# Substitutions in an antibody Fv against an Asp23/Gls24 family protein

The target was an Asp23/Gls24 family protein from Pseudonocardiaceae, or possibly one domain of it: MTAGATPDDPGLLAEAIANEVLGHPAVVRLDGGAFGALATHLPGRKVAGVRVTELGEPVEIGVVLRLTGSLPAVTGDLRTRVRAIAGDVPVHVEVTDVDTGEVPSEVDGTAPGTPEQPGKRVG

Starting Fv, with heavy (H:) and light (L:) chains each numbered sequentially: VH: QVQLQQSGPRLVRPSQTLSLTCAISGDSKIFLVSIWSWIRQSPSRGLEWLGRTTVLVPSLNDYAVSVKSRITVNPDTSRNQFTLQLNSVTPEDTALYYCARHDHLERGNYFAYWGQGTLVTVSS VL: QSALTQPASVSGSPGQSITISCTGTSSDIGGYDAVSWYQQHPDKAPKVLLYDVSKRPSGVSSRFSGSKSGNTASLTISGLQAEDQADYHCSSVDGFGIYVFGGGTKLTVL

Predicted starting complex, target first:
């Protein structure tokens, strides 16, 4: 019986957190933030957007969220789910971008010359 | 590399509890970090998701509204398996039952791997 | 009744393209991008073809493509082949994390 046993492996913890976060319907993707600083490094790969360093230290996640009716409710739910996995530690949720579901009215003939956005945060 | 093997009874009487087991072979670390579901299929209703377990934290389990008063999904990390218990069954619970693994860590919320299926008949 | 609506059947000839629709609501398909498609041959478990509306898992042919507009998602199969004859199921998730499926579409290859 292993109920209540938390893995001592930060990598397993990060993978479990990533899977739970990616299962949330409002999450578009995990995001490692500026310079990729939000990550957990594993042999041969990394878990971008989830940072687990050592037991007892804060857990950090970076997410791109779909614009819905209540982003604070989504981030609160995410924090609750991650804390359930990570245990009694602070959990920080960084919303690195918001993906709007709103489609602009058709812009006739003038085709936006807007270049591809460089991933700048939408606030 | 991960295989899901189902077991359990094929005939259950009305009002009894339906219990099915899904055993995971391969890397036990994958069992721990993944999300696992039960899904059933019948000619009249098609595919129907029943519930899921987050192995490390069963309190995060979610269940379909239609069955949530009767269902429990329990992981067992010592045996790398998870079970379905569906109480107070009726003939409408007759279906082909599947266990499934949700996704790889980098992929979204879909059912990537499925067990072989167990046809369960509920009748007297 | 299925939460998502699919046509009961579609047919096409080898080499053609066909499209299968999956219509939900603003609370599932319209509100989120978690649409998946599954292929199921007789007596077999479903096999995922697409997830997140249009993404293909490794090993799935590029003949399968997906899109959505409003509350309707679409699976397109190009270059239809005999082995594509199967049942096709769509799924989505709502804002509460509840998974829902369509009723299934039988594809016949003539």

All structures and binding effects were computational predictions, with nothing measured experimentally.

1. The first design carried H:L60Y/L:Y32W/L:D94N. H:Leu60 in CDR-H2 had rested against target Glu20, Arg81, Ala84 and Ile85, and L:Tyr32 in CDR-L1 against target Pro25 and Ala26, while L:Asp94 in CDR-L3 had grazed Pro25. The variant was predicted to bind more avidly than the starting Fv and became the incumbent. In a shifted pose, L:Trp32 also reached target Thr68, H:Tyr60 kept only Glu20 and Ala84, and H:Thr54 traded its hydrogen bond to Glu20 for contact with Ile85. These mixed changes did not clearly explain the gain.

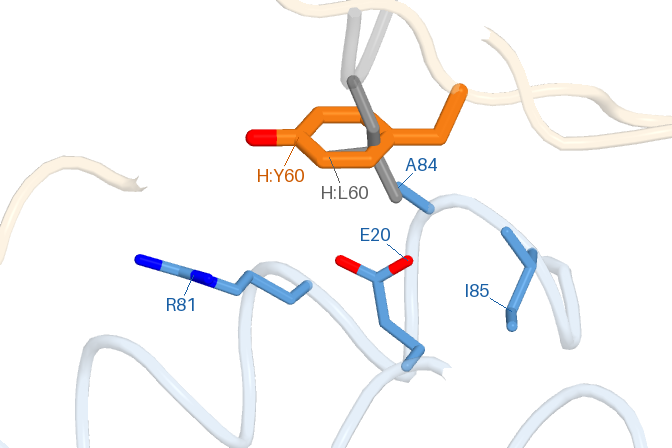
H:L60Y beside target Glu20, Arg81, Ala84 and Ile85, with the old side chain gray, the new one orange and target residues blue. These views use one predicted model apiece and draw its polar contacts as dashes; the description keeps to bonds found in a majority of the models.

2. Next came H:V57A/H:Y60L/H:H104N. H:Val57 in CDR-H2 had brushed target Thr6, and H:Tyr60 had met Glu20 and Ala84. H:His104 in CDR-H3 had lain against target Asn19, Leu22 and Gly23, hydrogen-bonding to the Gly23 backbone. The Fv ended up with better predicted binding, and all three substitutions were carried forward. H:Ala57 settled against target Ala84 and Ile85, H:Leu60 recovered Arg81, and H:Thr54 regained its bond to Glu20, although H:Asn104 made only light contact. The smaller CDR-H2 side chains may have seated that loop better on the target's helices.

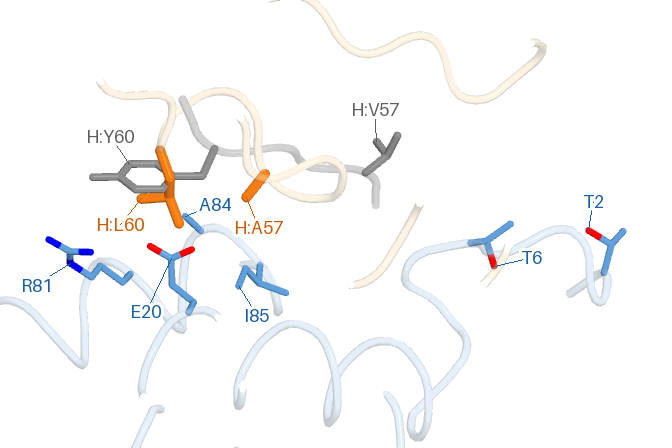
H:Y60L and H:V57A with target Thr6, Glu20, Arg81, Ala84 and Ile85.

3. In H:T54I/H:A57L/L:W32F, the replaced threonine had bonded to target Glu20 and touched Ile85, the alanine had met Ala84 and Ile85, and the tryptophan had covered Pro25, Ala26, Arg66 and Thr68. The modelled hold on the target loosened greatly, and the incumbent stayed. The pose moved, H:Leu57 kept only Ile85, and L:Phe32 lacked the Arg66 contact. H:Ile54 lay against Glu20 with no hydroxyl to offer its carboxylate, plausibly one part of the cost.

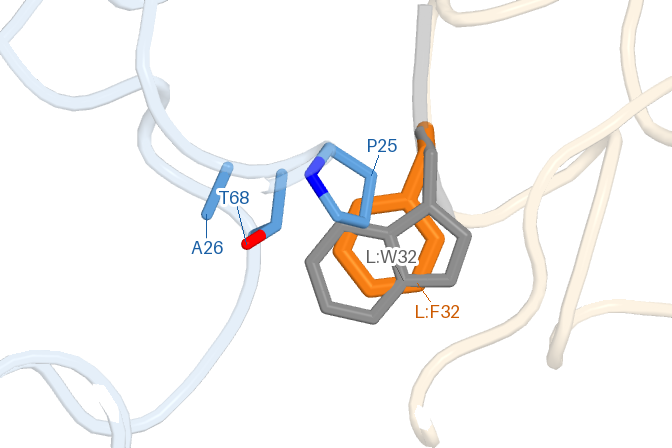
L:W32F with target Pro25, Ala26 and Thr68, the old binder superimposed on the new pose.

4. This design combined H:R52Y/H:A57L/L:G30D. H:Arg52 in CDR-H2 had formed a salt bridge with target Glu20, H:Ala57 had sat against Ala84 and Ile85, and L:Gly30 in CDR-L1 had made no lasting contact. Set against the incumbent, its computed binding was far inferior, and it was dropped. No reliable pose emerged, so the new contacts were unknown. Losing the charge pair and crowding position 57 were both possible causes.

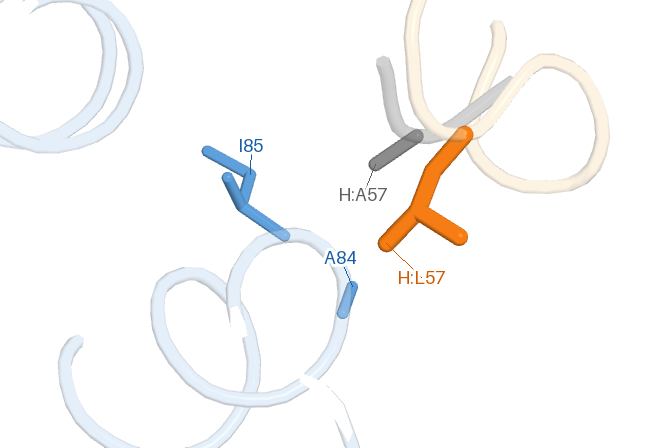
H:A57L with target Ala84 and Ile85, the variant superimposed on the earlier design's pose.

5. The single substitution H:D103G removed a CDR-H3 aspartate that had no consistent partner on the target. Predicted affinity was neither gained nor lost, so the incumbent remained. H:Gly103 likewise made no stable contact, though L:Asp33 in CDR-L1 gained packing against target Arg66. The acidic side chain at position 103 therefore seemed dispensable.

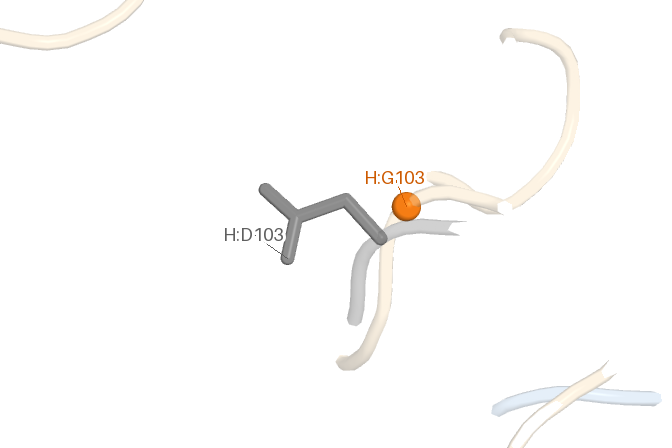
H:D103G, with no target residue near enough to be drawn.

6. H:L32N/H:T54W/H:N109W altered all three heavy-chain CDRs. H:Leu32 had skimmed target Leu12, H:Thr54 had engaged Glu20 and Ile85, and H:Asn109 had leaned on Gly23. Carrying these substitutions, the Fv was predicted to be a much weaker binder than the incumbent and was set aside. It could not be placed on the target with confidence. Two bulky indoles in place of small polar groups may have been hard to accommodate, but their effects were not separated.

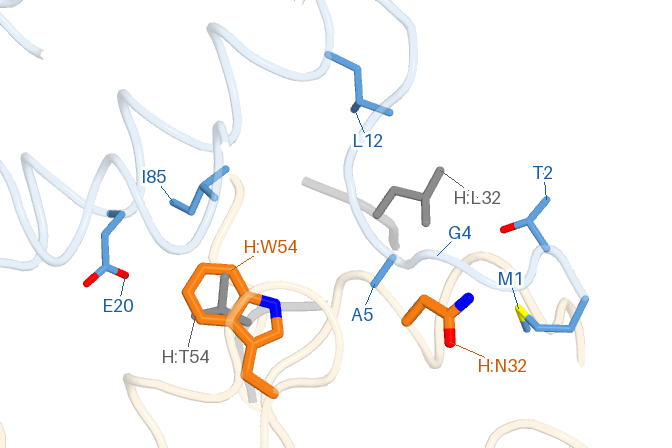
H:T54W and H:L32N with target residues including Leu12, Glu20 and Ile85.

7. H:A57V alone returned valine to the position where alanine had met target Ala84 and Ile85. The variant was expected to bind far less avidly than the incumbent, which was kept. Valine touched the same pair, but the pose shifted and H:Thr54 lost Ile85, while framework H:Asp62 gained a salt bridge to target Arg81. Branching next to the backbone probably fitted poorly against this helix. The result also suggested that H:V57A had contributed to the gain in design 2.

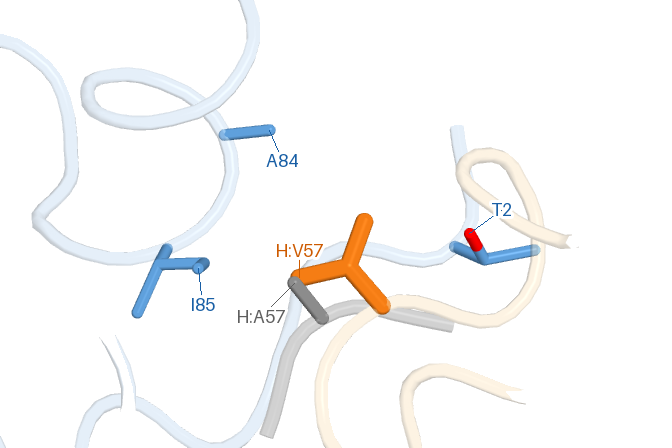
H:A57V with target Thr2, Ala84 and Ile85.

8. The next design was H:K29I/H:L105Q/H:N109T. H:Lys29 in CDR-H1 had contacted target Leu12. In CDR-H3, H:Leu105 had lightly touched target Ala18, Asn19 and Leu22, and H:Asn109 had met Gly23. The Fv ended up binding much worse in the prediction, leaving the incumbent in place. Without a trustworthy pose, contacts could not explain the loss, and no single substitution could be blamed.

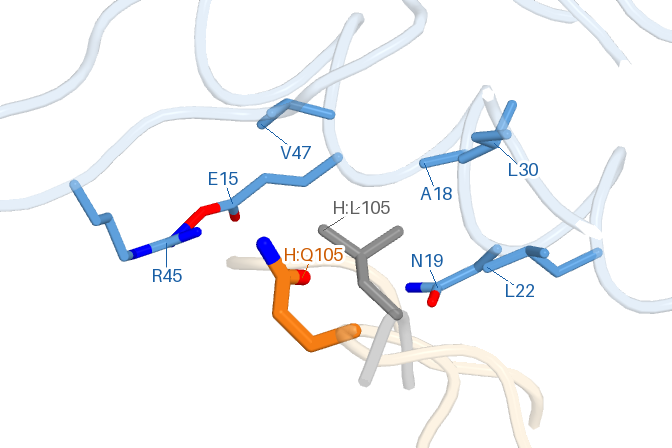
H:L105Q near target Glu15, Ala18, Asn19 and Leu22, the variant overlaid on the earlier design's pose.

9. H:A57R put a long, charged side chain where alanine's methyl group had faced target Ala84 and Ile85. The predicted hold loosened, and alanine was retained. H:Arg57 kept both contacts and hydrogen-bonded to the Ala84 backbone, while H:Asp62 paired with target Arg81, so added polar contacts did not ensure improvement. The site apparently preferred a small residue. Arginine may have cost less than valine because it is flexible and unbranched near the backbone.

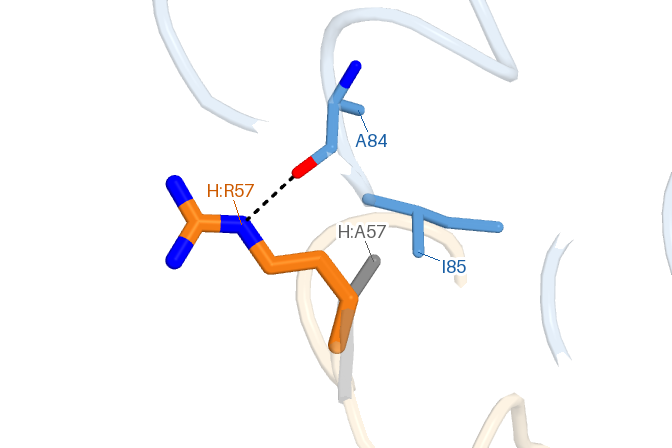
H:A57R with target Ala84 and Ile85.

10. This design introduced H:L56W/L:W32M/L:G97V. H:Leu56 in CDR-H2 had brushed target Ala5, Leu13, Ala16 and Ala84, L:Trp32 had covered Pro25, Ala26, Arg66 and Thr68, and L:Gly97 in CDR-L3 had grazed Pro25. Compared with the incumbent, its modelled binding proved far inferior, and it was discarded. H:Trp56 spread over target Ala5, Thr6, Pro7, Ala16 and Ile85, whereas L:Met32 kept only Pro25 and Thr68, and L:Val97 made glancing contacts. The pose changed and H:Thr54 lost its Glu20 bond and Ile85 contact, which perhaps outweighed new bonds between H:Asn104 and target Asn19.

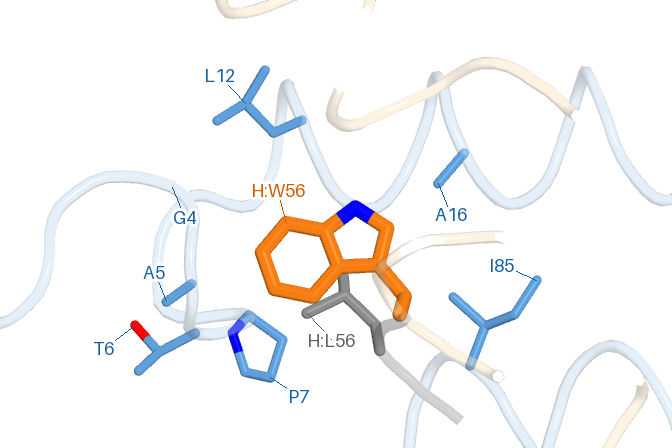
H:L56W with target residues including Ala5, Thr6, Pro7, Ala16 and Ile85.

11. H:L60F/H:N104L/H:L105Q came next. H:Leu60 had rested on target Glu20, Arg81 and Ala84, while both CDR-H3 residues had made faint contact around Asn19 and Leu22. Much predicted affinity was lost, and the incumbent stood. In an altered pose, H:Phe60 met target Thr80 and Ala84, H:Leu104 lay against Asn19, and H:Gln105 had no steady partner. Like tyrosine earlier, the rigid ring at position 60 gave up Arg81, though the CDR-H3 substitutions could equally have caused the decline.

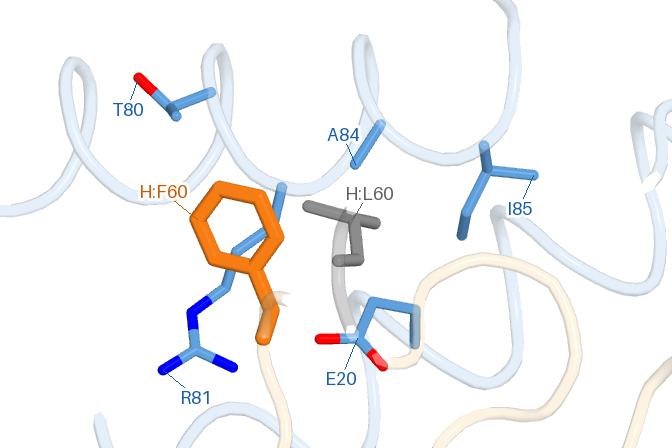
H:L60F with target Glu20, Thr80, Arg81, Ala84 and Ile85.

12. Another design joined H:I35A/H:R52V/H:A57V. H:Ile35 in CDR-H1 had just reached target Asn19 and Glu20, H:Arg52 had paired with Glu20, and H:Ala57 had touched Ala84 and Ile85. With these substitutions, the Fv was expected to be a far weaker binder than the incumbent and was not kept. Its placement on the target was uncertain. H:A57V had been very costly by itself, so the result said little about the other two substitutions.

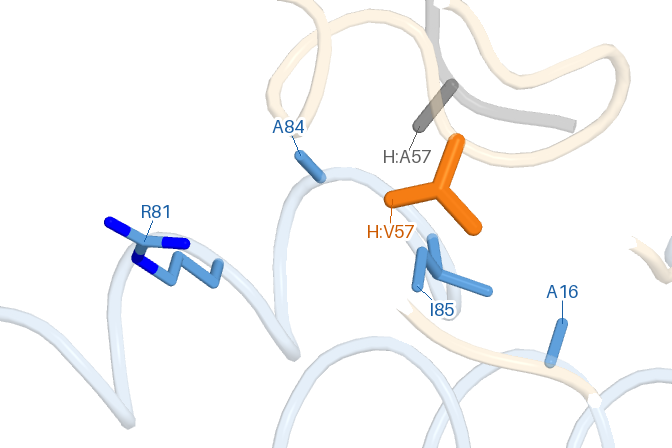
H:A57V with target Ala16, Arg81, Ala84 and Ile85, the variant overlaid on the earlier design's pose.

13. H:R52K exchanged one positive residue for another where arginine had bridged to target Glu20, close to the similarly charged target Arg81. The variant was predicted to bind about as well as the incumbent, which stayed. H:Lys52 lost the salt bridge and remained near Arg81. That particular bridge thus seemed unnecessary, at least while a positive charge remained in the neighbourhood.

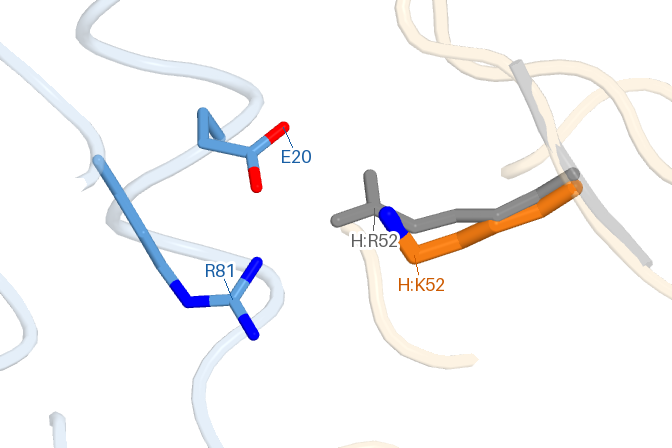
H:R52K with target Glu20 and Arg81.

14. In H:A57Y/H:L60Q/H:N109Y, the outgoing alanine had contacted target Ala84 and Ile85, the leucine Glu20, Arg81 and Ala84, and the asparagine Gly23. Computed binding ended up far worse, and the incumbent was unchanged. There was no dependable pose to inspect. A large ring at position 57 ran against the apparent preference for alanine, and glutamine offered less nonpolar surface than leucine, but these explanations remained conjecture.

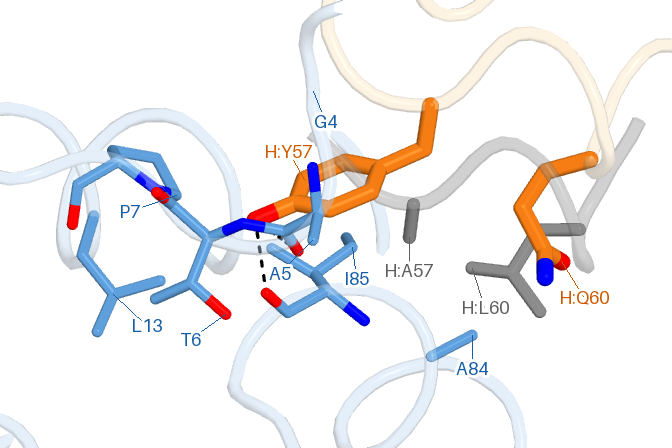
H:A57Y and H:L60Q with target residues including Pro7, Leu13, Ala84 and Ile85.

15. H:D103P replaced the CDR-H3 aspartate that had lacked any stable target contact. The predicted hold on the target tightened, and this design became the incumbent. H:Pro103 itself only grazed target Asn19, but H:Asn104 and the backbone of H:Leu105 both gained hydrogen bonds to that residue, and L:Asp33 packed against target Arg66. Since glycine had been neutral here, removing the charge was an unlikely explanation. Proline restricts the backbone and probably held the loop in a shape suited to Asn19.

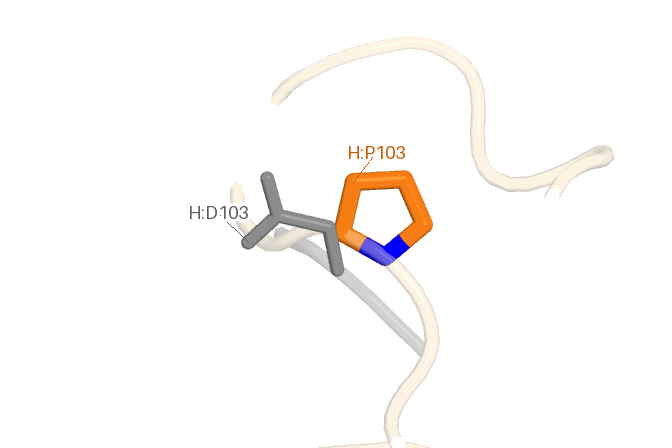
H:D103P, with no target residue within drawing distance.

16. L:W32Y restored tyrosine where tryptophan had lain on target Pro25, Ala26 and Thr68. Set against the incumbent, its predicted binding was indistinguishable, so tryptophan stayed. L:Tyr32 touched the same residues, suggesting that either aromatic ring supplied enough flat surface for these target loops.

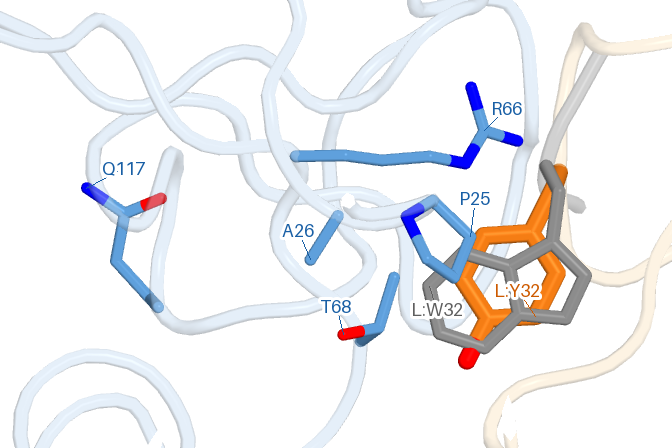
L:W32Y with target residues including Pro25, Ala26, Arg66 and Thr68.

The best overall was design 15, which differed from the start by H:V57A/H:D103P/H:H104N/L:Y32W/L:D94N. It had a confidently modelled interface and was predicted to bind far better than the starting Fv.

Its sequence was: VH: QVQLQQSGPRLVRPSQTLSLTCAISGDSKIFLVSIWSWIRQSPSRGLEWLGRTTVLAPSLNDYAVSVKSRITVNPDTSRNQFTLQLNSVTPEDTALYYCARHPNLERGNYFAYWGQGTLVTVSS VL: QSALTQPASVSGSPGQSITISCTGTSSDIGGWDAVSWYQQHPDKAPKVLLYDVSKRPSGVSSRFSGSKSGNTASLTISGLQAEDQADYHCSSVNGFGIYVFGGGTKLTVL

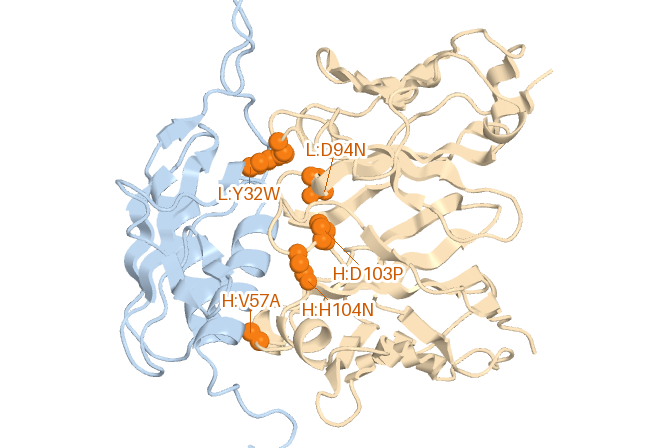
The whole final complex, with the target pale blue, the binder pale orange and side chains that differ from the start as orange spheres.

Against the helical surface formed by target Glu20, Arg81, Ala84 and Ile85, the predictions favored a compact CDR-H2. The clearest preference was for small H:Ala57 over valine or arginine. Beside it, they favored a hydrogen-bonding H:Thr54, an aliphatic H:Leu60 and a positive residue at H:52, either arginine or lysine, although the evidence against other residues there came only from combined substitutions.

Around target Asn19, they favored H:Pro103, with H:Asn104 and the backbones of H:Leu105 and H:Val33 supplying hydrogen bonds. H:Val33 also covered target Leu12, Glu15 and Ala16, while H:Arg107 and H:Gly108 bonded to the target backbone, but these three were never varied. On the light chain, tryptophan or tyrosine at L:32 suited target Pro25, Ala26 and Thr68, next to the unvaried salt bridge from L:Asp33 to target Arg66.

The predictions disfavored added bulk or branching at H:57, along with every combination that enlarged H:Thr54 or H:Leu56, removed the charge at H:52, or replaced H:Leu105 or H:Asn109. Overall, they appeared to favor well-seated loops over extra contacts from larger side chains.